The target was the protein component of ribonuclease P from Deinococci, part of the enzyme that processes the 5′ ends of precursor tRNAs. Its binding site spanned arginine-rich helices, the face of a β-sheet and neighboring loops, with hydrophobic patches among the positive charges.

Target sequence: MTRLQGKLSFGRVRQGCSVRGRLVSLRWVENELGAARVGIIVSRRVGQAVVRNRVRRRLREIVRQVPLPPRDLLLIASPAAAEADFWILWKDVRQLLGQVG

Starting sequence of the 88-residue minibinder: MTIREKVEEFMKNTKLEGFTAEGKVAIKKGYAKLLKEYKDYEIEVYIHLENPDNGDDYIIYKTLWRKGEDDDGDDFDGLSDEEIEELW

The predicted pose of the binder on its target:
């Protein structure tokens, strides 16, 4: 798995399929790579920089550990993600990833 | 060997059997000892017993980061709050 980068990749995923969980939403689109690329966005409404960085670190670790569909993936964290237990966040992300076709 | 590789090696060698409150403390102390020579790093360790009654699965997660790198940005910097709300 690698990081999703670049304006073109963002534009494609922005127009892709969308599923929403309690803590995180997921957008995804087919790619020609046969491997996952993951981007993470944490809204400023989540909190101060320290809080946002912690949420980003937790999400990056989760996506390193769980099986990923071979798609371009974008995870967007909500304010609720900052208050969630790590295990609850993990389950929310895993459930969203399971919905990717 | 990088610090990330050393942390991953420690994770592979950590056994889940008999995991207790004492075990959680020992794991955290082991990471603290590992990071003794890498004072620029911090780690959070998340430990969960997925099926404790069956004894089947233990999950250990960690986040490792360098101090002063709190400015990790979103993977698509420059988005307004409105644009992010639109994605959600």
């Amino acid at each position: 798995m690698t990081r999703l980068q670049g304006k073109l990749s963002f534009g494609r995923v922005r127009q892709g399929c969308s599923v929403r969980g309690r803590l995180v939403s997921l957008r995804w689109v087919e790619n020609e790579l046969g491997a996952a690329r993951v981007g993470i966005i944490v809204s400023r409404r989540v909190g101060q920089a320290v809080v946002r960085n912690r949420v980003r670190r937790r999400l990056r670790e989760i996506v390193r550990q769980v099986p990923l569909p071979p798609r371009d993936l974008l995870l967007i964290a909500s304010p609720a993600a900052a208050e969630a237990d790590f295990w609850i966040l993990w389950k929310d992300v895993r459930q969203l990833l399971g919905q990717v076709g | 060997m990088t610090i990330r590789e050393k942390v991953e090696e420690f994770m592979k060698n950590t056994k889940l059997e008999g995991f207790t409150a004492e075990g959680k403390v020992a794991i955290k102390k082991g990471y603290a000892k590992l990071l003794k020579e890498y004072k620029d790093y911090e780690i959070e360790v998340y430990i969960h017993l997925e099926n404790p009654d069956n004894g089947d699965d233990y999950i250990i997660y960690k986040t490792l980061w360098r101090k002063g790198e709190d400015d990790d940005g979103d993977d698509f910097d420059g988005l307004s709050d409105e644009e992010i709300e639109e994605l959600w």

The binder laid two strands against the target's helices, while an acidic loop and the C-terminal helix extended across the target's sheet. All structures and binding effects described here were computed, and none is an experimental measurement. Each mutant was compared with the parent sequence, meaning the best design at that point.

The W88→F substitution was predicted to destabilize the complex. The binder's terminal tryptophan had rested against target R20, L23, V24, S25, I76 and S78, with a backbone hydrogen bond to R20. Phenylalanine may have fitted this partly polar patch less well, but the mutant could not be placed reliably, so its contacts were unknown.

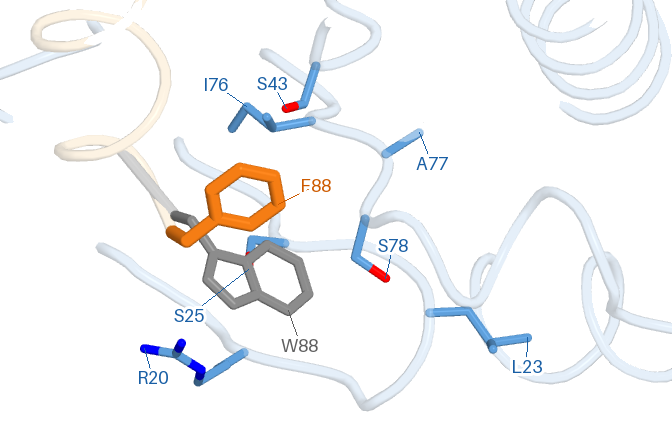
W88→F near target R20, S25, I76 and S78, with the old side chain in gray, the new one in orange and target residues in blue. The close-ups each come from a single predicted structure, whose polar contacts are dashed; the text goes by what most predictions agree on, which may be fewer bonds.

The E50→W mutant ranked lower than the parent sequence. Binder E50 lay in a loop and had no persistent target contact, and the mutant gave no dependable binding geometry. The contacts therefore did not explain the result.

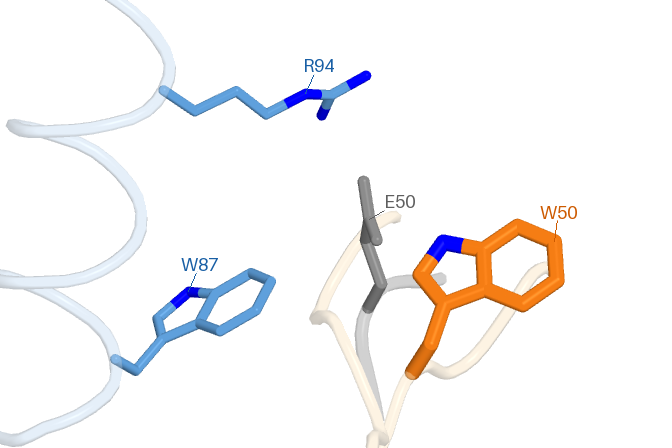
E50→W laid onto the parent's pose, near target W87 and R94.

In the binder's third helix, D81→R was computed to be unfavorable. The aspartate had lain against target R44 and formed a salt bridge with it. Reversing the charge probably replaced attraction with repulsion, although the mutant's placement was too uncertain to confirm this.

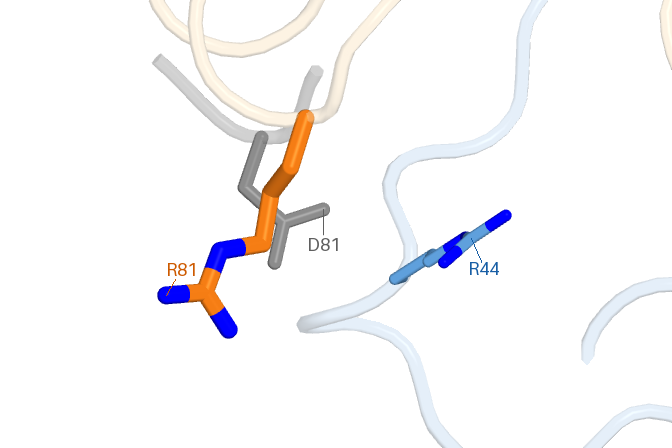
D81→R beside target R44.

K62→P, in the second strand, also ranked lower. The lysine had only grazed target E61, and no reliable complex emerged for the mutant. Proline lacks an amide hydrogen and restricts the backbone, so distortion of the strand was a likelier cause than loss of that marginal contact.

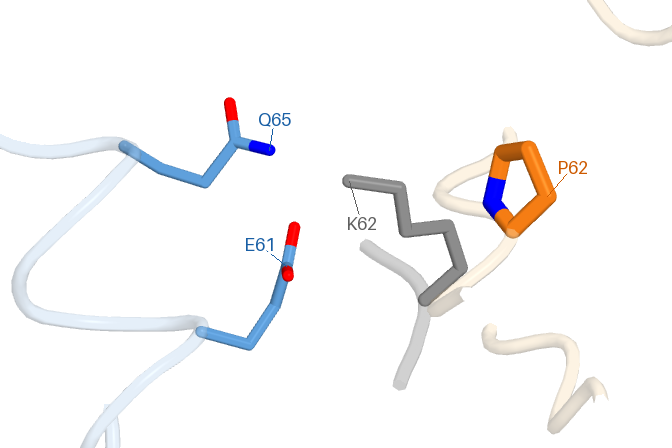
K62→P near target E61 and Q65.

Together, D75→P and L79→F were predicted to destabilize the complex. In the binder's acidic loop, D75 had formed salt bridges with target R3 and R60 and hydrogen bonds with the backbone of I40, while binder L79 had touched target F10 and I41. Proline could not supply the same polar interactions, and phenylalanine may have crowded its neighbors. The mutant's pose was uncertain, and the two effects could not be separated.

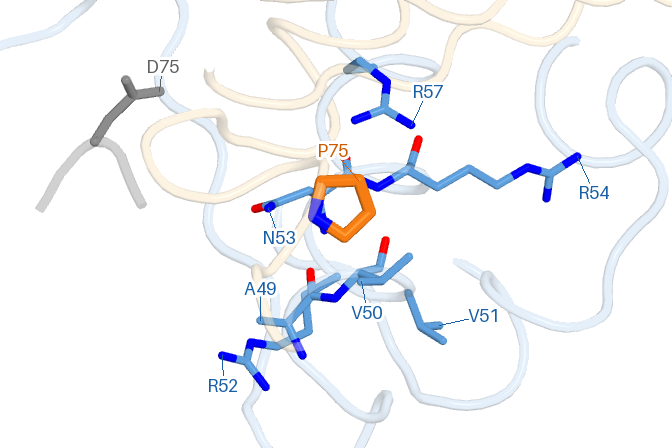
D75→P laid onto the parent's pose, with target residues including R52, N53, R54 and R57.

Y61→A, in the second strand, was predicted to stabilize the complex greatly, and this mutant became the parent sequence. The tyrosine had contacted target E61, Q65 and W90, whereas alanine sat against E61, F86 and W87. New hydrogen bonds ran from the backbones of binder I60 and K62 to target Q65 and E61, respectively, suggesting that removing the bulky ring let the strand settle closer to the helices. The gain came despite binder K62 approaching the like-charged target R64, binder Y46 losing contact with target R58, and binder D81 losing its salt bridge to target R44.

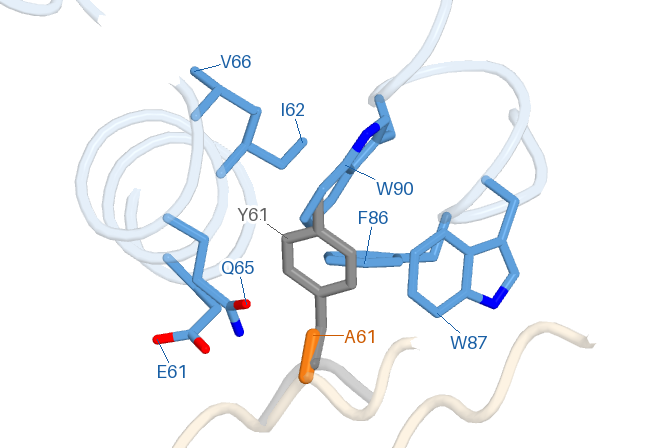
Y61→A among target E61, Q65, F86, W87 and W90.

H48→Y left the ranking essentially unchanged and was not kept. Like histidine, the tyrosine in the first strand leaned on target W87, and it added a hydrogen bond to target K91. Such a bond may yield little when both partners could otherwise interact with water.

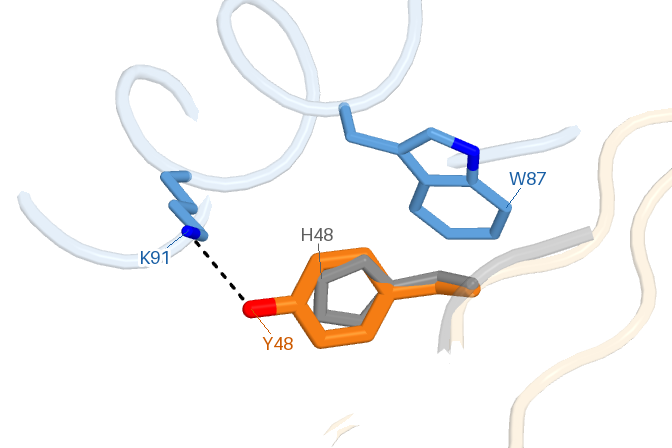
H48→Y beside target W87 and K91.

The mutant combining I60→Y and L87→D was computed to be unfavorable. Binder L87, in the third helix, had nestled against target F10, R14, R27 and I76. Aspartate formed salt bridges with both arginines but gave up the hydrophobic contacts and a backbone hydrogen bond to R27. Binder position 60 lost its backbone bond to target Q65, and the acidic loop also shed contacts. The new charge pairs apparently did not compensate, though neither substitution was tested alone.

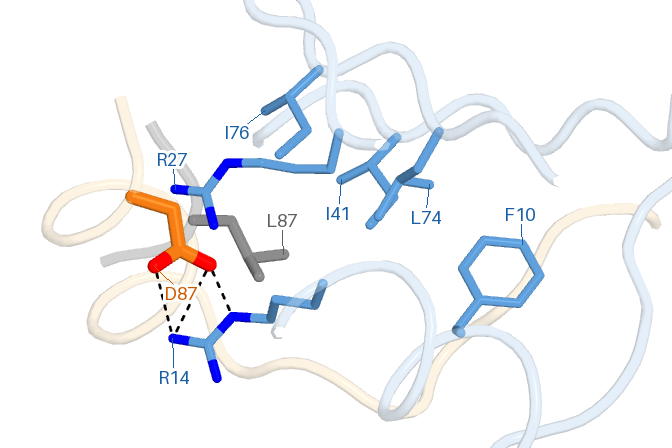
L87→D among target F10, R14, R27 and I76.

With D53→N and W88→Q, the design ranked higher, and both substitutions were carried forward. Binder position 53, in a loop, had no lasting target contact in either form. Binder Q88 covered less of the target than tryptophan had, but it kept the backbone bond to R20, still touched S25 and I76, and added a hydrogen bond to the backbone of A77. That bond plausibly helped, although a contribution from N53 could not be excluded.

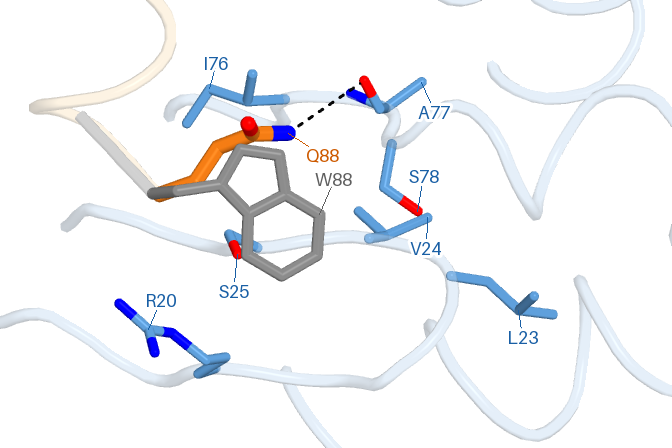
W88→Q near target R20, S25, I76 and A77.

The neighboring substitutions E86→L and L87→Y were predicted to destabilize the complex. Leucine at binder position 86 lost the salt bridge to target R14, and both positions lost their backbone hydrogen bonds to target R27. The tyrosine bonded to the backbone of target F10 and touched I41 in place of I76. These changes suggested that the end of the binder's helix had shifted to a poorer position, through either or both substitutions.

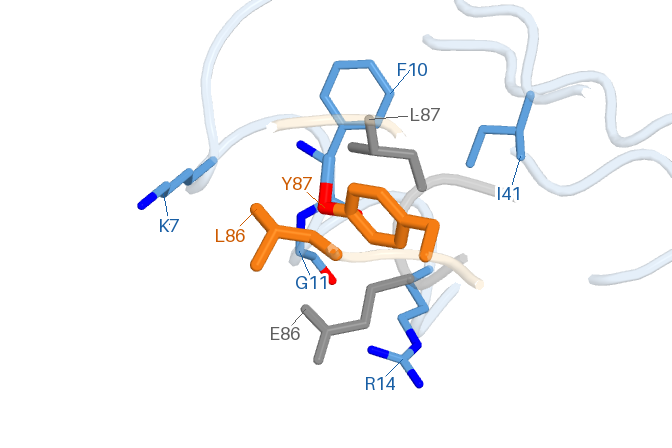
E86→L and L87→Y near target F10, R14 and I41, with the old binder laid onto the new pose.

I59→R, in the second strand, was computed to be favorable and entered the parent sequence. Arginine lay against target W87 and W90, as isoleucine had, while a salt bridge between binder E50 and target R94 disappeared. A cation–π interaction with the tryptophans was one possible benefit, but the contacts alone did not account for the gain.

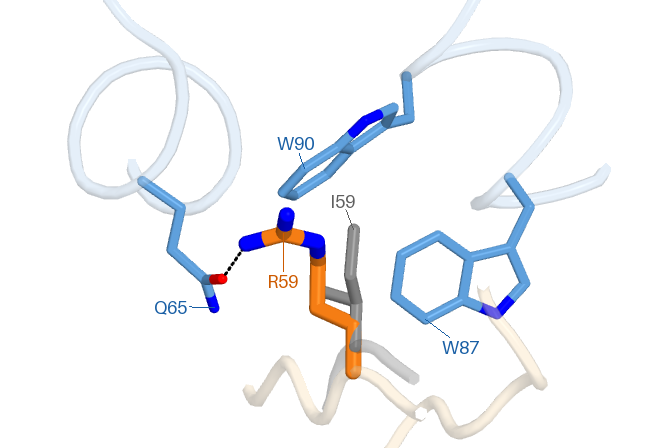
I59→R beside target Q65, W87 and W90.

A mutant carrying M11→L and K62→F ranked lower. Binder position 11, in the first helix, made no consistent target contact before or after. Phenylalanine at position 62 removed the positive charge near target R64, but it lost the backbone hydrogen bond to target E61 and only brushed that residue. Binder A61 also lost contact with target E61. The strand may have been seated less well, which a new salt bridge from binder R4 to target E61 did not offset, although an effect of L11 on the fold remained possible.

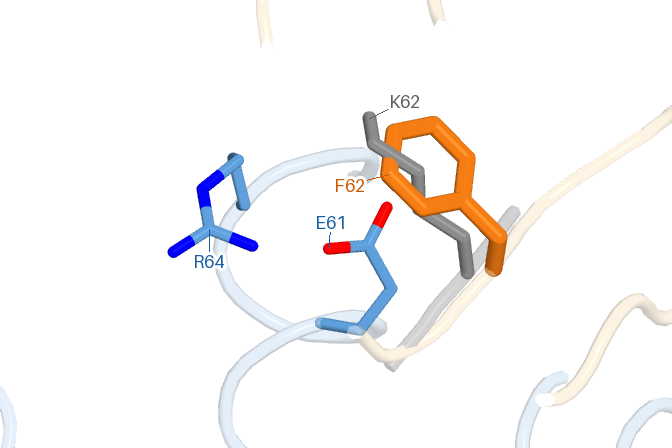
K62→F near target E61 and R64.

A61→H with D75→W was predicted to destabilize the complex severely. The tryptophan merely rested on target R3, forfeiting the aspartate's salt bridges to R3 and R60 and its hydrogen bonds to I40. The histidine bonded to target E61, but the backbone bonds from binder I60 and K62 vanished. Their absence with both histidine and tyrosine at position 61 suggested that a ring there held the strand away. Both substitutions may thus have contributed.

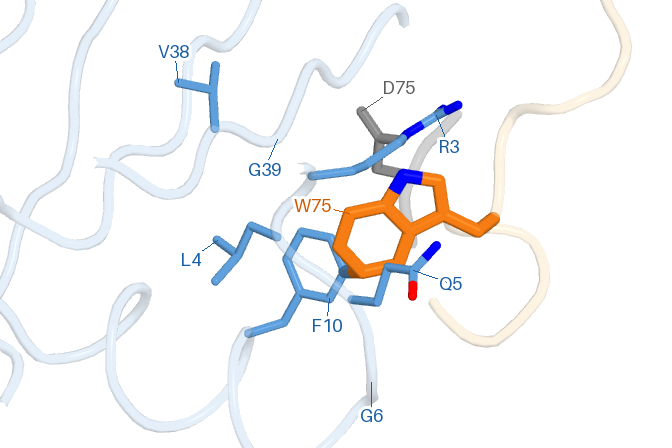
D75→W near target R3, L4, F10 and G39.

D74→S was computed to be roughly neutral, and the parent sequence was retained. Serine preserved the loop's hydrogen bond to the backbone of target V42 but lost the salt bridge to R56 and the contact with I41. Binder D71, D72 and G73 also lost interactions. The charge at position 74 therefore seemed dispensable, at least while the hydrogen bond remained.

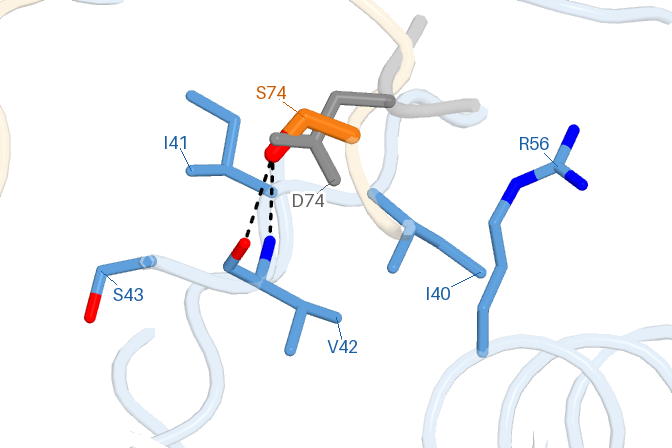
D74→S beside target I41, V42 and R56.

Combining Y46→F with K62→G gave a mutant that ranked far lower. In the first strand, phenylalanine kept the tyrosine's contacts with target F86 and W87 and added R58, while the glycine retained the backbone bond to target E61. Binder E44 switched its salt bridge from target R54 to R58. These modest changes did not readily explain so large a drop. Glycine's poor strand propensity or the missing tyrosine hydroxyl may have mattered.

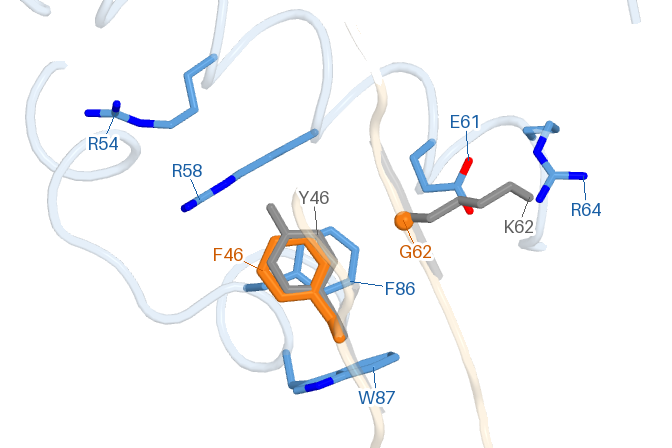
Y46→F and K62→G with target R54, R58, E61, F86 and W87.

In the third helix, E85→L was computed to be unfavorable. Glutamate had lain along target R45 in a salt bridge, whereas leucine hardly reached it, and binder L79 lost a backbone hydrogen bond to target R44. Salt bridges gained elsewhere did not make up the difference, consistent with this basic patch preferring an acidic partner.

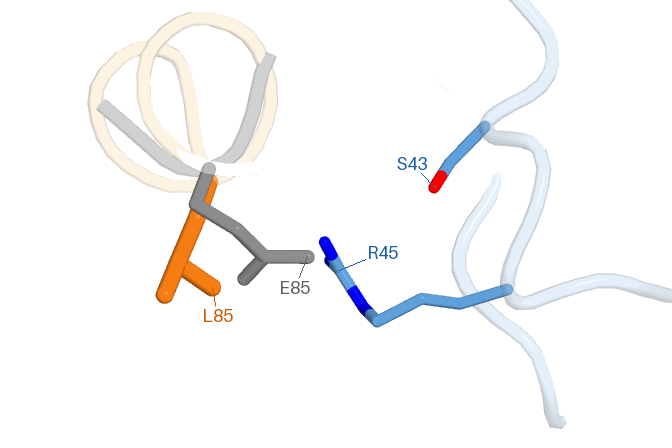
E85→L near target S43 and R45.

The Q88→Y mutant ranked lower than the parent sequence. Tyrosine spread over target R20, V24, S25, I76 and S78 and bonded to the backbones of G21, R22 and V24. However, it lost the glutamine's hydrogen bonds to target R20 and A77. The placement of the terminal residue's bonds may have counted for more than the extent of its contact.

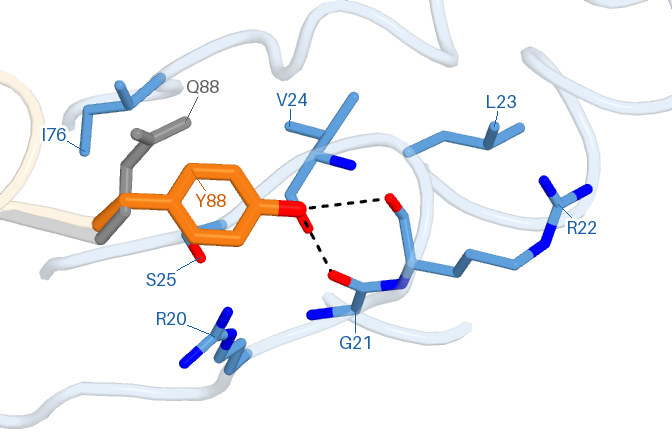
Q88→Y beside target R20 through S25 and I76.

E44→W, in the first strand, was predicted to be strongly destabilizing. The glutamate had rested against target R54 and paired with its charge. Tryptophan removed that pairing and added bulk beside the target helix, either of which could have been costly, but the mutant could not be positioned with confidence.

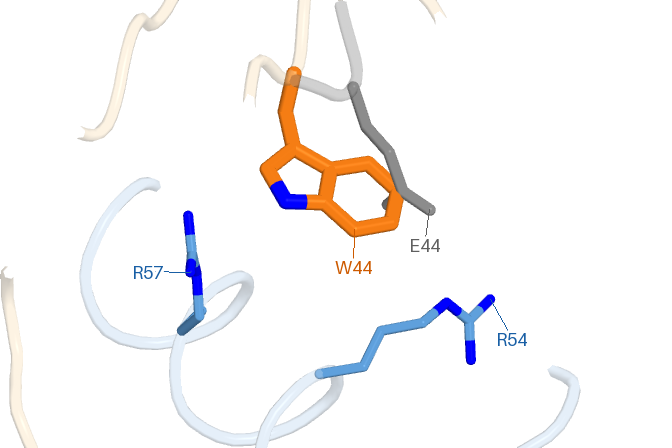
E44→W near target R54 and R57.

L64→V ranked about level with the parent sequence and was not adopted. Both side chains made only glancing contact with target R57 from the second strand, which probably explained the tolerance. A new hydrogen bond from binder D70 to target N53 brought no evident benefit.

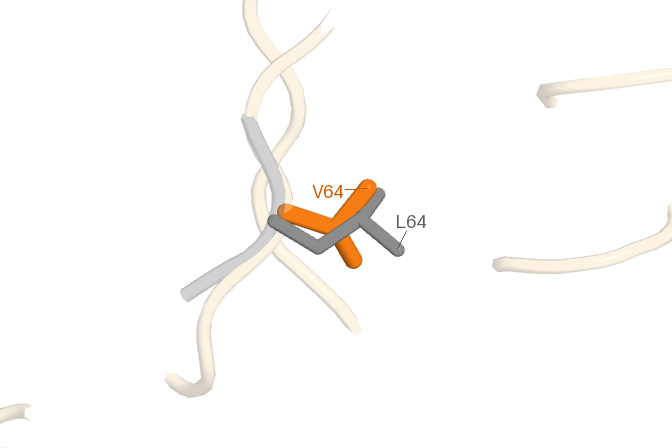
L64→V, with no target residue close enough to be drawn.

The best design overall carried D53→N, I59→R, Y61→A and W88→Q. It ranked far higher than the starting sequence, and its interface was predicted with confidence.

Final sequence: MTIREKVEEFMKNTKLEGFTAEGKVAIKKGYAKLLKEYKDYEIEVYIHLENPNNGDDYRIAKTLWRKGEDDDGDDFDGLSDEEIEELQ

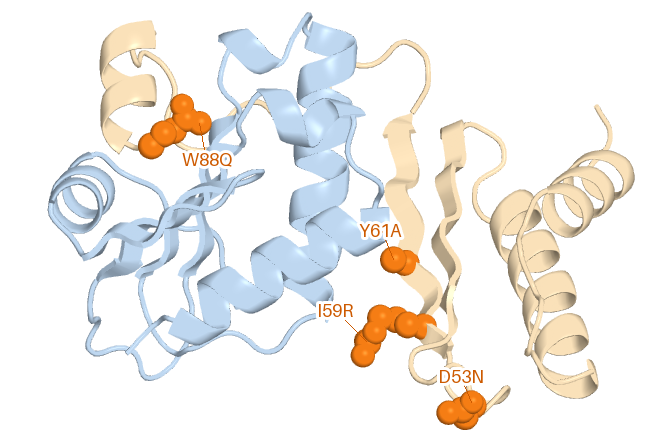
The final complex, with the target in pale blue, the binder in pale orange and side chains that differ from the start as orange spheres.

Overall, the predictions favored a binder that met the target's arginines with well-placed acidic side chains. Single substitutions supported binder E44, D81 and E85, opposite target R54, R44 and R45, respectively. Paired substitutions gave less direct support to binder D75, which engaged target R3, R60 and the I40 backbone, and to binder E86 beside target R14. Position 74 accepted either aspartate or serine. On the target's hydrophobic surface around F10, I41 and I76, the best design kept binder F76, L79, I84 and L87, although none was varied alone. At position 88, glutamine was preferred to tyrosine and, in combination with N53, to tryptophan.

Along the binder's second strand, the predictions favored a small side chain at position 61, where alanine gave the one large gain and appeared to allow backbone hydrogen bonds to target E61 and Q65. They also favored arginine at binder position 59, against target W87 and W90, and every mutant that replaced binder K62 ranked lower. The features to avoid, by these predictions, were rings at position 61, proline and possibly glycine in that strand, and hydrophobic or basic replacements for the key acidic residues. Added contacts alone did not reliably improve the ranking.